# An antibody against the DjlA N-terminal domain: a walk through the edits

## The starting design and how it sat

The target was the co-chaperone DjlA N-terminal domain-containing protein from *Sandaracinus amylolyticus*; the sequence used may be only one domain of it. The binder was an antibody Fv, a heavy and a light variable domain. Every structure and every verdict on binding here was computed; none was measured at the bench.

Target sequence: MDFTQLNPQERLALAALVRTMLRLDRSYSSEESERLHAIAEELGDPEAFWEAIERAAQSVTNERELEAVTRGVTRPESRELMLDVLESVAAAEVESSAELKMLADLRALWNMPAPA

Starting design, heavy then light chain: VH: QVQLVQSGAEVKKPGSSVKVSCKASGGIFDNDAYGWVRQAPGQGLEWVGSVIPKYDTPNYARKFQGRVTITADKSSNIAYMELTSLRFEDTAVYYCARAKGDEEASYPFYDPHYLDVWGQGTTVTVSS VL: QSALTQPPSASGSPGQSVTISCTGTYNKNGILGPQSWYQQHAGKVPKLMIFEVNKRPSGVPDRFSGSKSGNTASLTVSGLQAEDEADYYCSSWALLQDQLVFGGGTKLTVL

Computed backbone of the complex, before any changes:
Amino acid sequence: MDFTQLNPQERLALAALVRTMLRLDRSYSSEESERLHAIAEELGDPEAFWEAIERAAQSVTNERELEAVTRGVTRPESRELMLDVLESVAAAEVESSAELKMLADLRALWNMPAPA
Amino acid sequence: QVQLVQSGAEVKKPGSSVKVSCKASGGIFDNDAYGWVRQAPGQGLEWVGSVIPKYDTPNYARKFQGRVTITADKSSNIAYMELTSLRFEDTAVYYCARAKGDEEASYPFYDPHYLDVWGQGTTVTVSS
Amino acid sequence: QSALTQPPSASGSPGQSVTISCTGTYNKNGILGPQSWYQQHAGKVPKLMIFEVNKRPSGVPDRFSGSKSGNTASLTVSGLQAEDEADYYCSSWALLQDQLVFGGGTKLTVL
């Protein structure tokens, strides 16, 4: 499954979650930038991904709104894709306790087990 | 109505440091972002960094990372910018400016993307 | 280098309209948020004229308007008056870098 198979609500949720994770420590490095670029390419539609980031910055402006768009992601395959992307973003930087907590909270929200 | 009053002009030698203050009156100091923008003689506006007092989360322009410290004292409603290892090219007017916060918007979701209230500016001159 | 490009100058006669452009330089990781515009008269502090592309703060006359098309924001000053002669700066938030970016400024001359 790739980004082009996500519906608009799922694209917004993914973009909001990625942007939130990148901002947790305010240290957007060249390594993170290169990894995010590679992820956007691997997702199959970089332009749509960047457009979703822009929309997320404007429409998801608090924790309540983030929770709402995240709860709206109901398809198991979409949840798996988003966790894979977020874990890849986290691996591109020194993982912080805040990033690990964010991933754990998301897995709990979606009733998904931690990876082996 | 928010007003920003800055400390007075400074003359400094290369290699020294300067600390500029910005006192906010009116409004809710803790929720807003307080940014610093400088302007060298005959040049444009350049963002230095900002802080959101509620979260005590400074954000620095990459050009100044390692030389700048931006802080806020919530008890006095004063934001500070300290710039170290001063160079001749640091000669500029330093403005503090406020980006209005939103009670529902919070870090990391909040982008202080426009500056609606500006201080009078503090001239910093670096000369030998 | 600024990620926002403005013309260095613009001019118009009283009563005319002048448009100042502000074009973002995209790269793969450089997504810019909505633009704002600041006016600065010589020797004065900057003043916010437009925020979030097209919104005016209280007290800014409606002859100042903002718009966006693609990667370019525009400030339009209609009914040009002598006091509109000033420097104009656009700005935007770099959404991934968490950086506020200013354009290089445009000197508006009223002829």

Residues are numbered sequentially along each chain, not by an antibody numbering scheme.

In the starting model, the antibody sat on a largely helical face of the target. The heavy chain's CDR-H3 loop lay along target Arg19, Arg23 and Arg26, where heavy Asp111 formed salt bridges with Arg19 and Arg23. Nearby, heavy Phe109 packed against target Thr20, Thr61, Asn62, Glu63 and Leu66. The light chain covered the neighboring surface: CDR-L1 reached target Ser33, His37 and Trp50, while CDR-L3 placed Leu95 on Glu54 and Ala57, Leu96 on Tyr28, Leu36 and Trp50, and Asp98 beside Arg23 and Arg26.

Each variant below was built on the running best, which at first was this starting design.

## Heavy Asn31Ser

The edit was heavy Asn31Ser, and the predicted binding call was essentially unchanged relative to the running best, which stayed as it was. This CDR-H1 position had no steady contact with the target as either asparagine or serine. Exchanging one small polar side chain for another away from the interface would be expected to matter little.

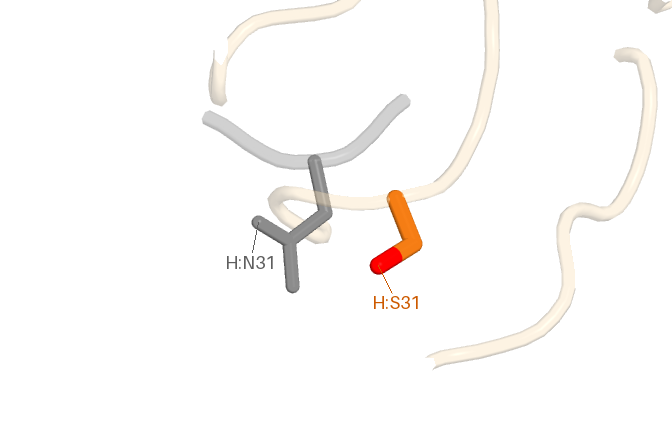
Heavy Asn31Ser, with the old side chain in gray and the new one in orange; target residues would be blue, but none is close enough to be drawn. Here and below, any dashes link polar atoms that lie close in one sampled model; the text counts only contacts that most of the models share.

## Heavy Ser106Glu with light Leu95Phe

Judged against the running best, the heavy Ser106Glu and light Leu95Phe variant's predicted hold on the target was looser, so neither edit was kept. In CDR-H3, Ser106 had made only slight contact with target Thr61; Glu106 packed on Asn62 but came close to target Glu63. In CDR-L3, Phe95 kept the packing on Ala57 but lost that on Glu54, along with a backbone hydrogen bond to Arg19. Repulsion between the two glutamates may have contributed, though the edits were not tested apart.

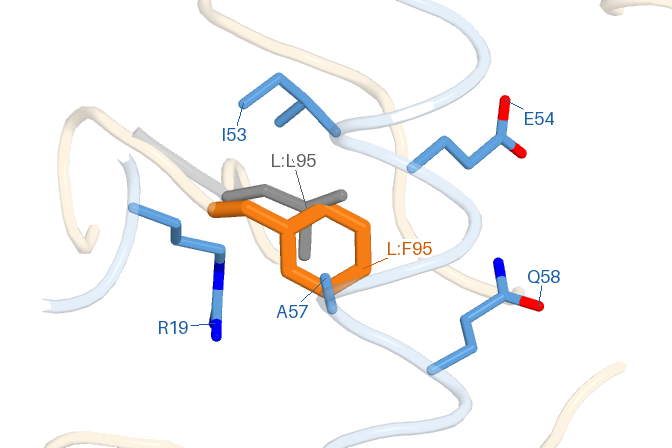
Light Leu95Phe beside target Arg19, Ile53, Glu54, Ala57 and Gln58.

## Heavy Ala105Leu with light Leu95Asn

Next came heavy Ala105Leu with light Leu95Asn. Predicted call: reduced binding, and the running best stood. Heavy Ala105, in CDR-H3, had only grazed target Thr61 and Asn62, and Leu105 found no steady contact. Light Leu95 had packed on target Glu54 and Ala57, whereas Asn95 touched that surface only weakly. Swapping a greasy side chain for a polar one plausibly cost packing there, but the pair leaves each edit's share unknown.

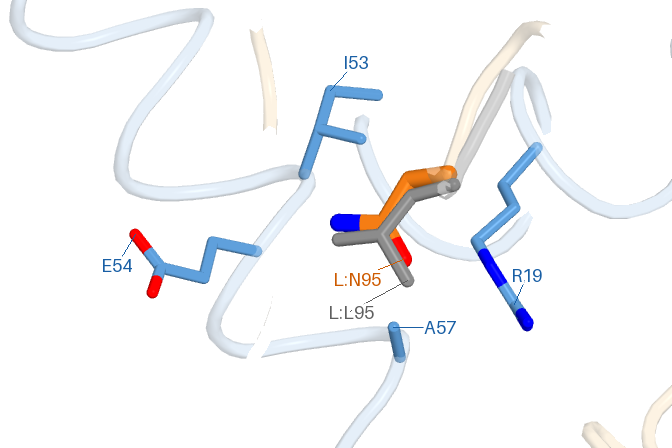
Light Leu95Asn beside target Arg19, Ile53, Glu54 and Ala57.

## Heavy Phe109Val with heavy Asp111Glu

The edits were heavy Phe109Val and heavy Asp111Glu, both in CDR-H3, and the predicted binding call was weakened relative to the running best. They were not carried forward. Val109 still packed on target Asn62, Glu63 and Leu66 and added Val60, but it lost Thr20 and Thr61. Glu111 kept a salt bridge with Arg23 and exchanged the one with Arg19 for one with Arg26. The smaller side chain at 109 may have filled the site less well; the combined test cannot confirm it.

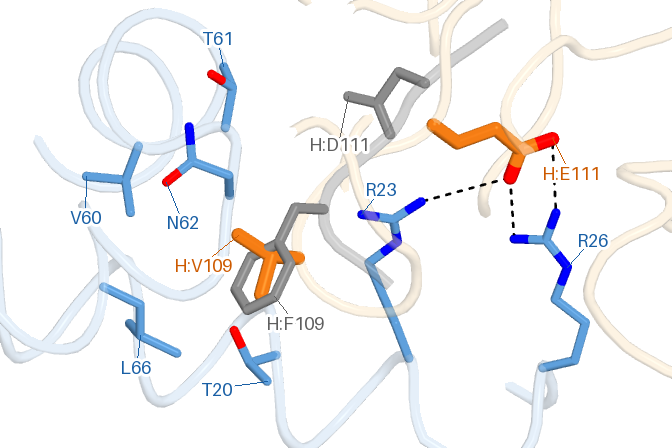
Heavy Phe109Val and Asp111Glu among target residues including Thr20, Arg23, Arg26, Val60 and Leu66.

## Light Leu95Ile

Judged against the running best, the light Leu95Ile variant's predicted hold on the target was neither firmer nor looser, to a close approximation, and the leucine stayed. Ile95 still packed on target Glu54 and Ala57, although the residue's backbone hydrogen bond to Arg19 was gone. Isoleucine is as greasy as leucine and similar in size, which probably explains the tolerance. It also suggests that losing that hydrogen bond was not, by itself, decisive in the earlier variants at this position.

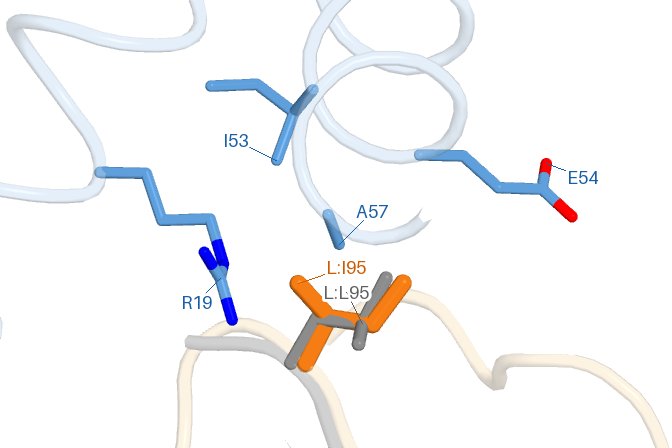
Light Leu95Ile beside target Arg19, Ile53, Glu54 and Ala57.

## Heavy Pro108Leu

Heavy Pro108Leu was examined next. Predicted call: enhanced binding, so Leu108 entered the running best. In CDR-H3, Pro108 had packed on target Arg23 and made a backbone hydrogen bond to it. Leu108 kept both contacts and also packed on target Leu24. The added contact between two greasy side chains is a likely reason for the gain, even though heavy Phe109 gave up Thr20 and light Leu96 gave up Trp50 in the same model.

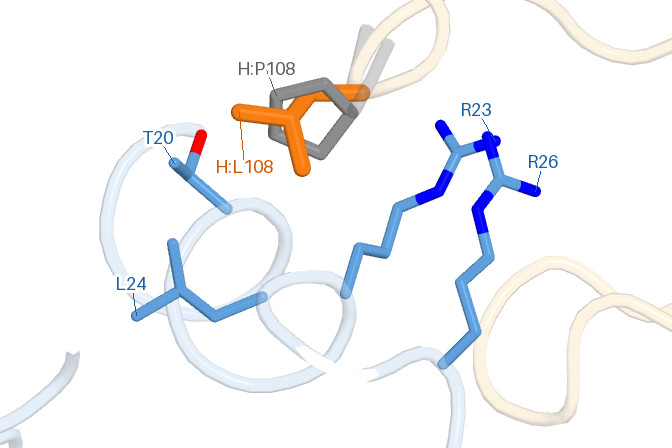
Heavy Pro108Leu beside target Thr20, Arg23, Leu24 and Arg26.

## Heavy Tyr107Ser

The edit was heavy Tyr107Ser, and the predicted binding call was about unchanged relative to the running best, which kept its tyrosine. Tyr107, in CDR-H3, had packed on target Arg26, and its side chain had hydrogen-bonded to the backbone of Leu24. Ser107 lost both contacts but kept the backbone hydrogen bond to Arg26. By inference, the large aromatic side chain was adding little here.

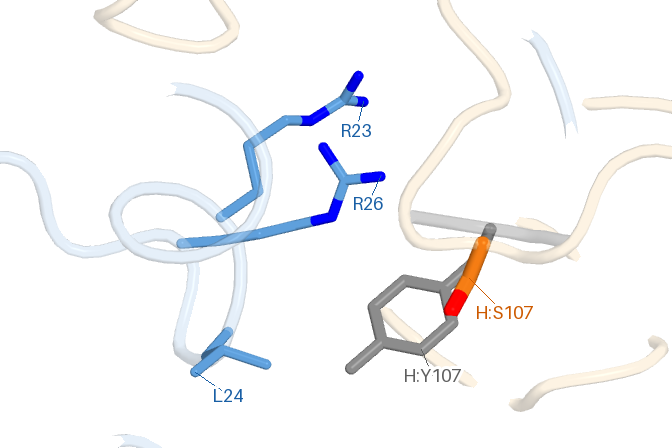
Heavy Tyr107Ser beside target Arg23, Leu24 and Arg26.

## Light Leu32Tyr with light Trp93Tyr

Judged against the running best, the light Leu32Tyr and Trp93Tyr variant's predicted hold on the target was roughly the same, neither firmer nor looser. Neither edit was adopted. Position 32, in CDR-L1, only skimmed target Glu54 before and after. Position 93, in CDR-L3, stayed at the fringe, with Trp93 near Arg19 and Arg26 and Tyr93 near Arg23 and Arg26. Such light contacts probably left little to gain or lose.

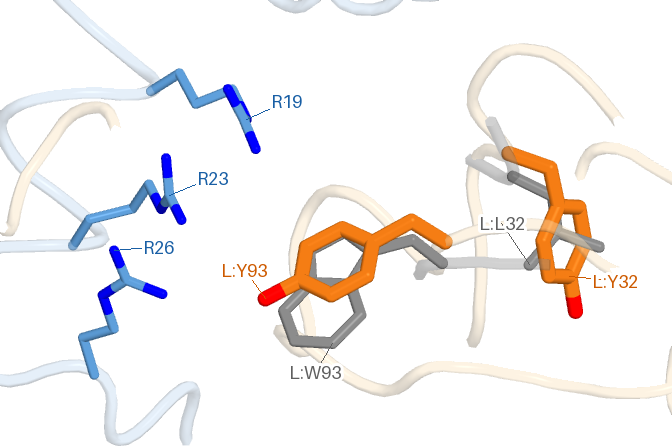
Light Leu32Tyr and Trp93Tyr, with target Arg19, Arg23 and Arg26.

## Heavy Glu104Asp

Heavy Glu104Asp followed. Predicted call: next to no effect on binding, and the glutamate remained. This CDR-H3 residue made only slight contact with target Asn62 in both forms. The edit kept the negative charge and shortened the side chain, a mild change at a spot with little contact to disturb.

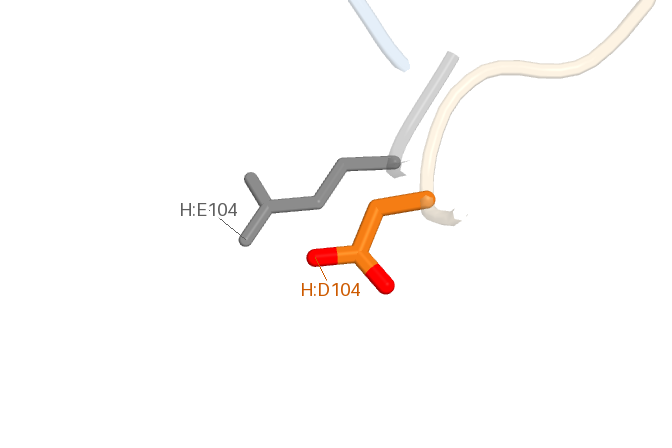
Heavy Glu104Asp, with no target residue close enough to be drawn.

## Heavy Ser106Gly with light Ile31Val

The edits were heavy Ser106Gly and light Ile31Val, and the predicted binding call was improved relative to the running best. Both were carried forward. Heavy Ser106 had hydrogen-bonded to target Glu63, a contact Gly106 could not replace. In CDR-L1, Val31 kept the packing on target Trp50 and Ile53 and added Glu54, while light Tyr26 gained a hydrogen bond to Glu54. The new light-chain contacts may have outweighed the lost one, but neither edit can be credited alone.

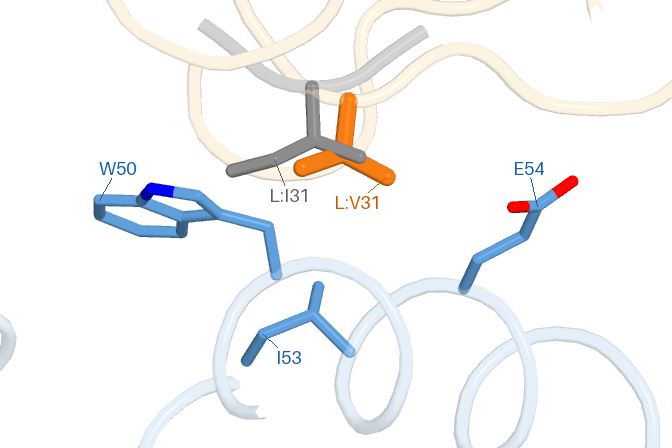
Light Ile31Val beside target Trp50, Ile53 and Glu54.

## Heavy Tyr110Gln with light Leu96Val

Judged against the running best, the heavy Tyr110Gln and light Leu96Val variant's predicted hold on the target was looser, and both edits were dropped. Heavy Gln110 kept a backbone hydrogen bond to target Arg23 but lost the one to Arg26. In CDR-L3, Leu96 had packed on target Tyr28, Leu36 and Ile53; the shorter Val96 no longer packed on Tyr28. Lost greasy contact is a plausible factor, with the two edits' effects unseparated.

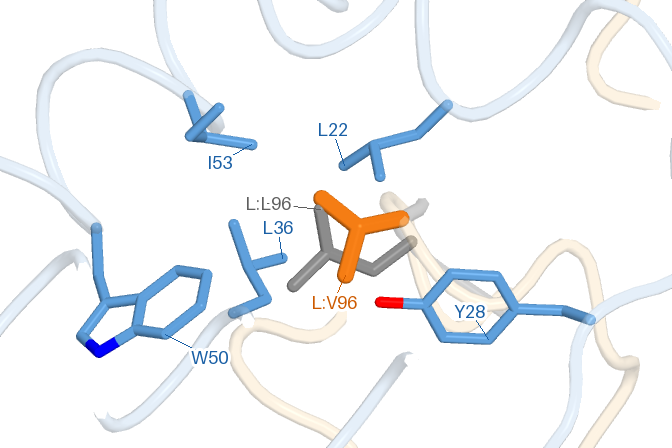
Light Leu96Val among target Leu22, Tyr28, Leu36, Trp50 and Ile53.

## Light Asp98Asn

Light Asp98Asn was examined next. Predicted call: reduced binding, so the aspartate stayed. In CDR-L3, Asp98 had formed a salt bridge with target Arg23 and packed on Arg23 and Arg26. Asn98 still packed on Arg23 and hydrogen-bonded to it, but the salt bridge and the packing on Arg26 were gone. Removing a negative charge beside positively charged arginines is the likely reason.

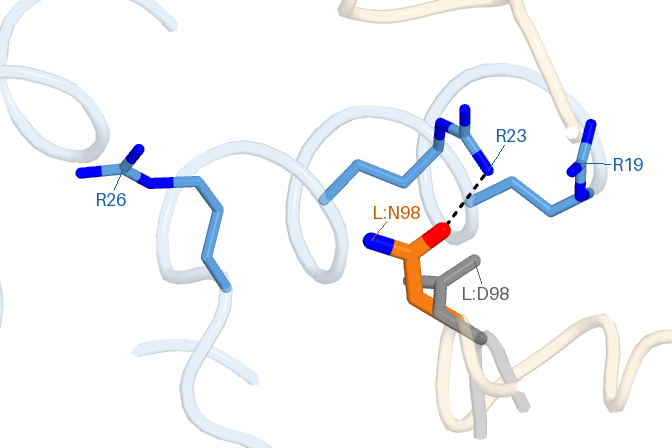
Light Asp98Asn beside target Arg19, Arg23 and Arg26.

## Heavy Phe109Trp with light Leu96Phe

The edits were heavy Phe109Trp and light Leu96Phe, and the predicted binding call was greatly weakened relative to the running best. Neither was kept. Trp109 gained hydrogen bonds to target Arg19 and Thr20 but stopped packing on Val60 and Leu66. Phe96 kept its predecessor's contacts and added Leu22. Elsewhere, light Tyr26 lost its hydrogen bond to Glu54. The added bulk may have strained the fit, but these contacts do not fully explain so large a drop.

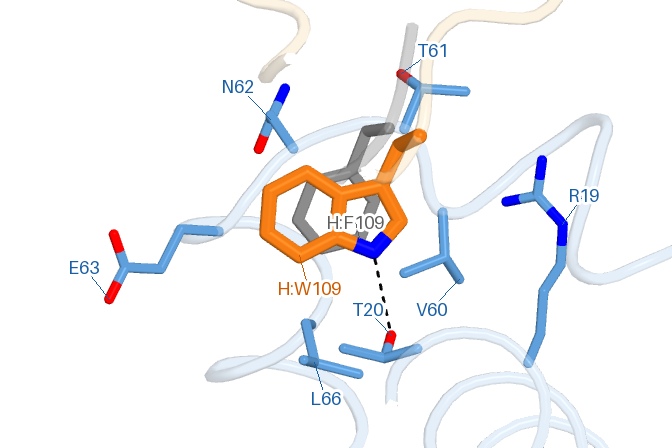
Heavy Phe109Trp among target residues including Arg19, Thr20, Val60, Glu63 and Leu66.

## Light Lys28Ser with light Leu32Phe

Judged against the running best, the light Lys28Ser and Leu32Phe variant's predicted hold on the target was firmer, and both CDR-L1 edits were carried forward. Lys28 had only brushed target His37. Ser28 packed on Ser33, His37 and Trp50, and its side chain hydrogen-bonded to Ser33, while its backbone bonded to Tyr28 and Ser33. Position 32 still just touched Glu54. A small polar residue seems to suit this spot, although the pair was never split.

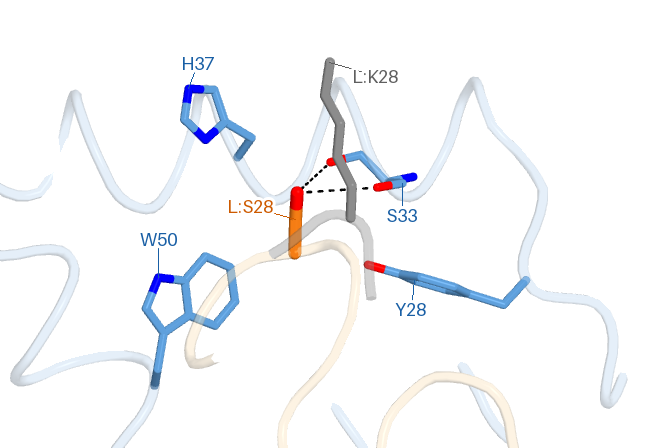
Light Lys28Ser beside target Tyr28, Ser33, His37 and Trp50, with the old binder laid onto the new pose.

## Heavy Phe109Leu with light Ser28Thr

Heavy Phe109Leu with light Ser28Thr came next. Predicted call: reduced binding, and the running best held. Leu109 kept most of phenylalanine's packing but lost target Val60. Thr28 kept packing on His37 and formed a backbone hydrogen bond to it, but lost the contacts with Tyr28, Ser33 and Trp50. Threonine's extra bulk may have disturbed that close fit; how much each edit mattered is unresolved.

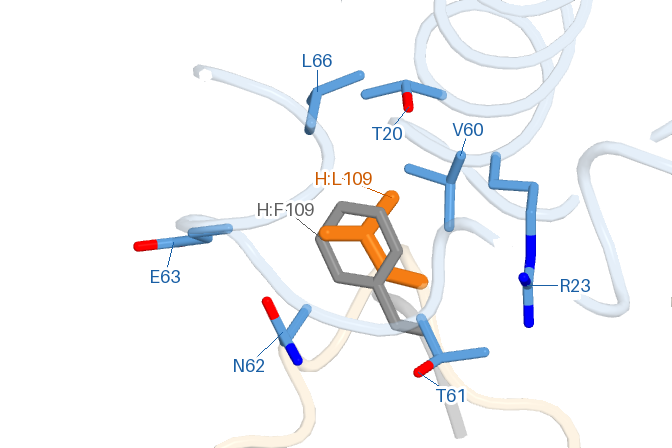
Heavy Phe109Leu among target residues including Thr20, Val60, Thr61, Asn62 and Leu66.

## Light Gln97Leu

The edit was light Gln97Leu, and the predicted binding call was weakened relative to the running best, so glutamine stayed. This CDR-L3 residue packed on target Tyr28 in both forms. The listed contacts therefore do not explain the result.

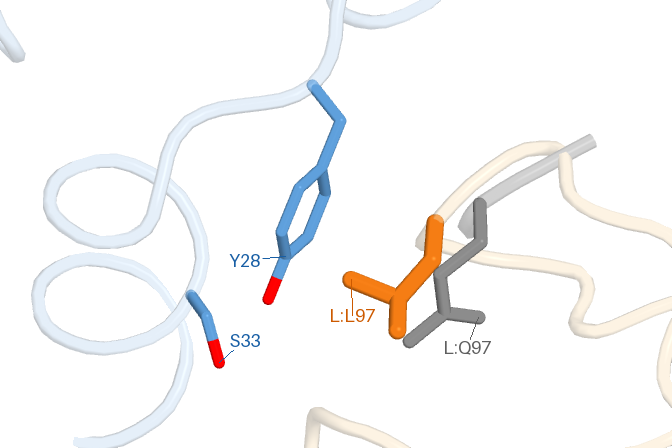
Light Gln97Leu beside target Tyr28 and Ser33.

## The overall best

The overall best was the variant carrying heavy Ser106Gly and Pro108Leu with light Lys28Ser, Ile31Val and Leu32Phe. Its predicted binding was far better than the starting design's.

Final design, heavy then light chain: VH: QVQLVQSGAEVKKPGSSVKVSCKASGGIFDNDAYGWVRQAPGQGLEWVGSVIPKYDTPNYARKFQGRVTITADKSSNIAYMELTSLRFEDTAVYYCARAKGDEEAGYLFYDPHYLDVWGQGTTVTVSS VL: QSALTQPPSASGSPGQSVTISCTGTYNSNGVFGPQSWYQQHAGKVPKLMIFEVNKRPSGVPDRFSGSKSGNTASLTVSGLQAEDEADYYCSSWALLQDQLVFGGGTKLTVL

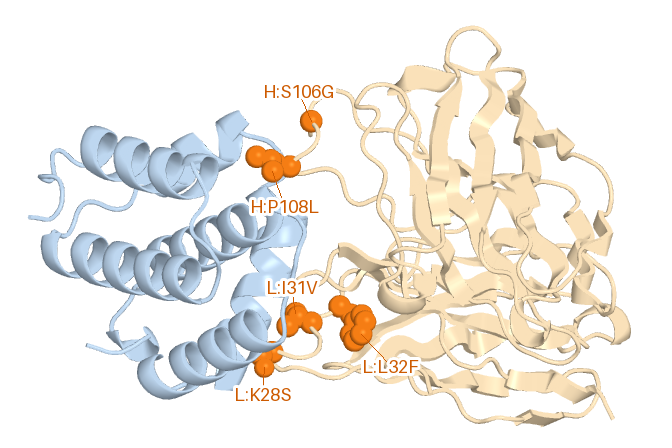
The whole final complex, with the target in pale blue, the binder in pale orange, and the side chains that differ from the start as orange spheres.

## What this target wants from a binder

The predictions favored negative charge facing the target's arginines. Light Asp98 gave the clearest evidence, since neutral asparagine alone weakened the predicted hold. Heavy Asp111 also bridged Arg19 and Arg23, but its glutamate swap was tested only alongside another edit.

They favored greasy side chains in the middle of the interface. Heavy Leu108, tested alone, improved on proline beside target Arg23 and Leu24. Light position 95 accepted leucine or isoleucine against Glu54 and Ala57; phenylalanine and asparagine appeared only in weaker pairs. Heavy Phe109 and light Leu96 outlasted every replacement tried, smaller or larger, though always in paired edits.

In CDR-L1, small serine at light 28, near target Ser33, and valine at 31, against Trp50 and Ile53, came with predicted gains, again in pairs. Light Gln97 was best left alone, for reasons the contacts do not show.

What to avoid, with due doubt, is a negative charge at heavy 106 near target Glu63, and extra bulk at heavy 109 and light 96 together. Heavy 31, 104 and 107 tolerated the single edits tried, so the predictions offer little reason to focus there.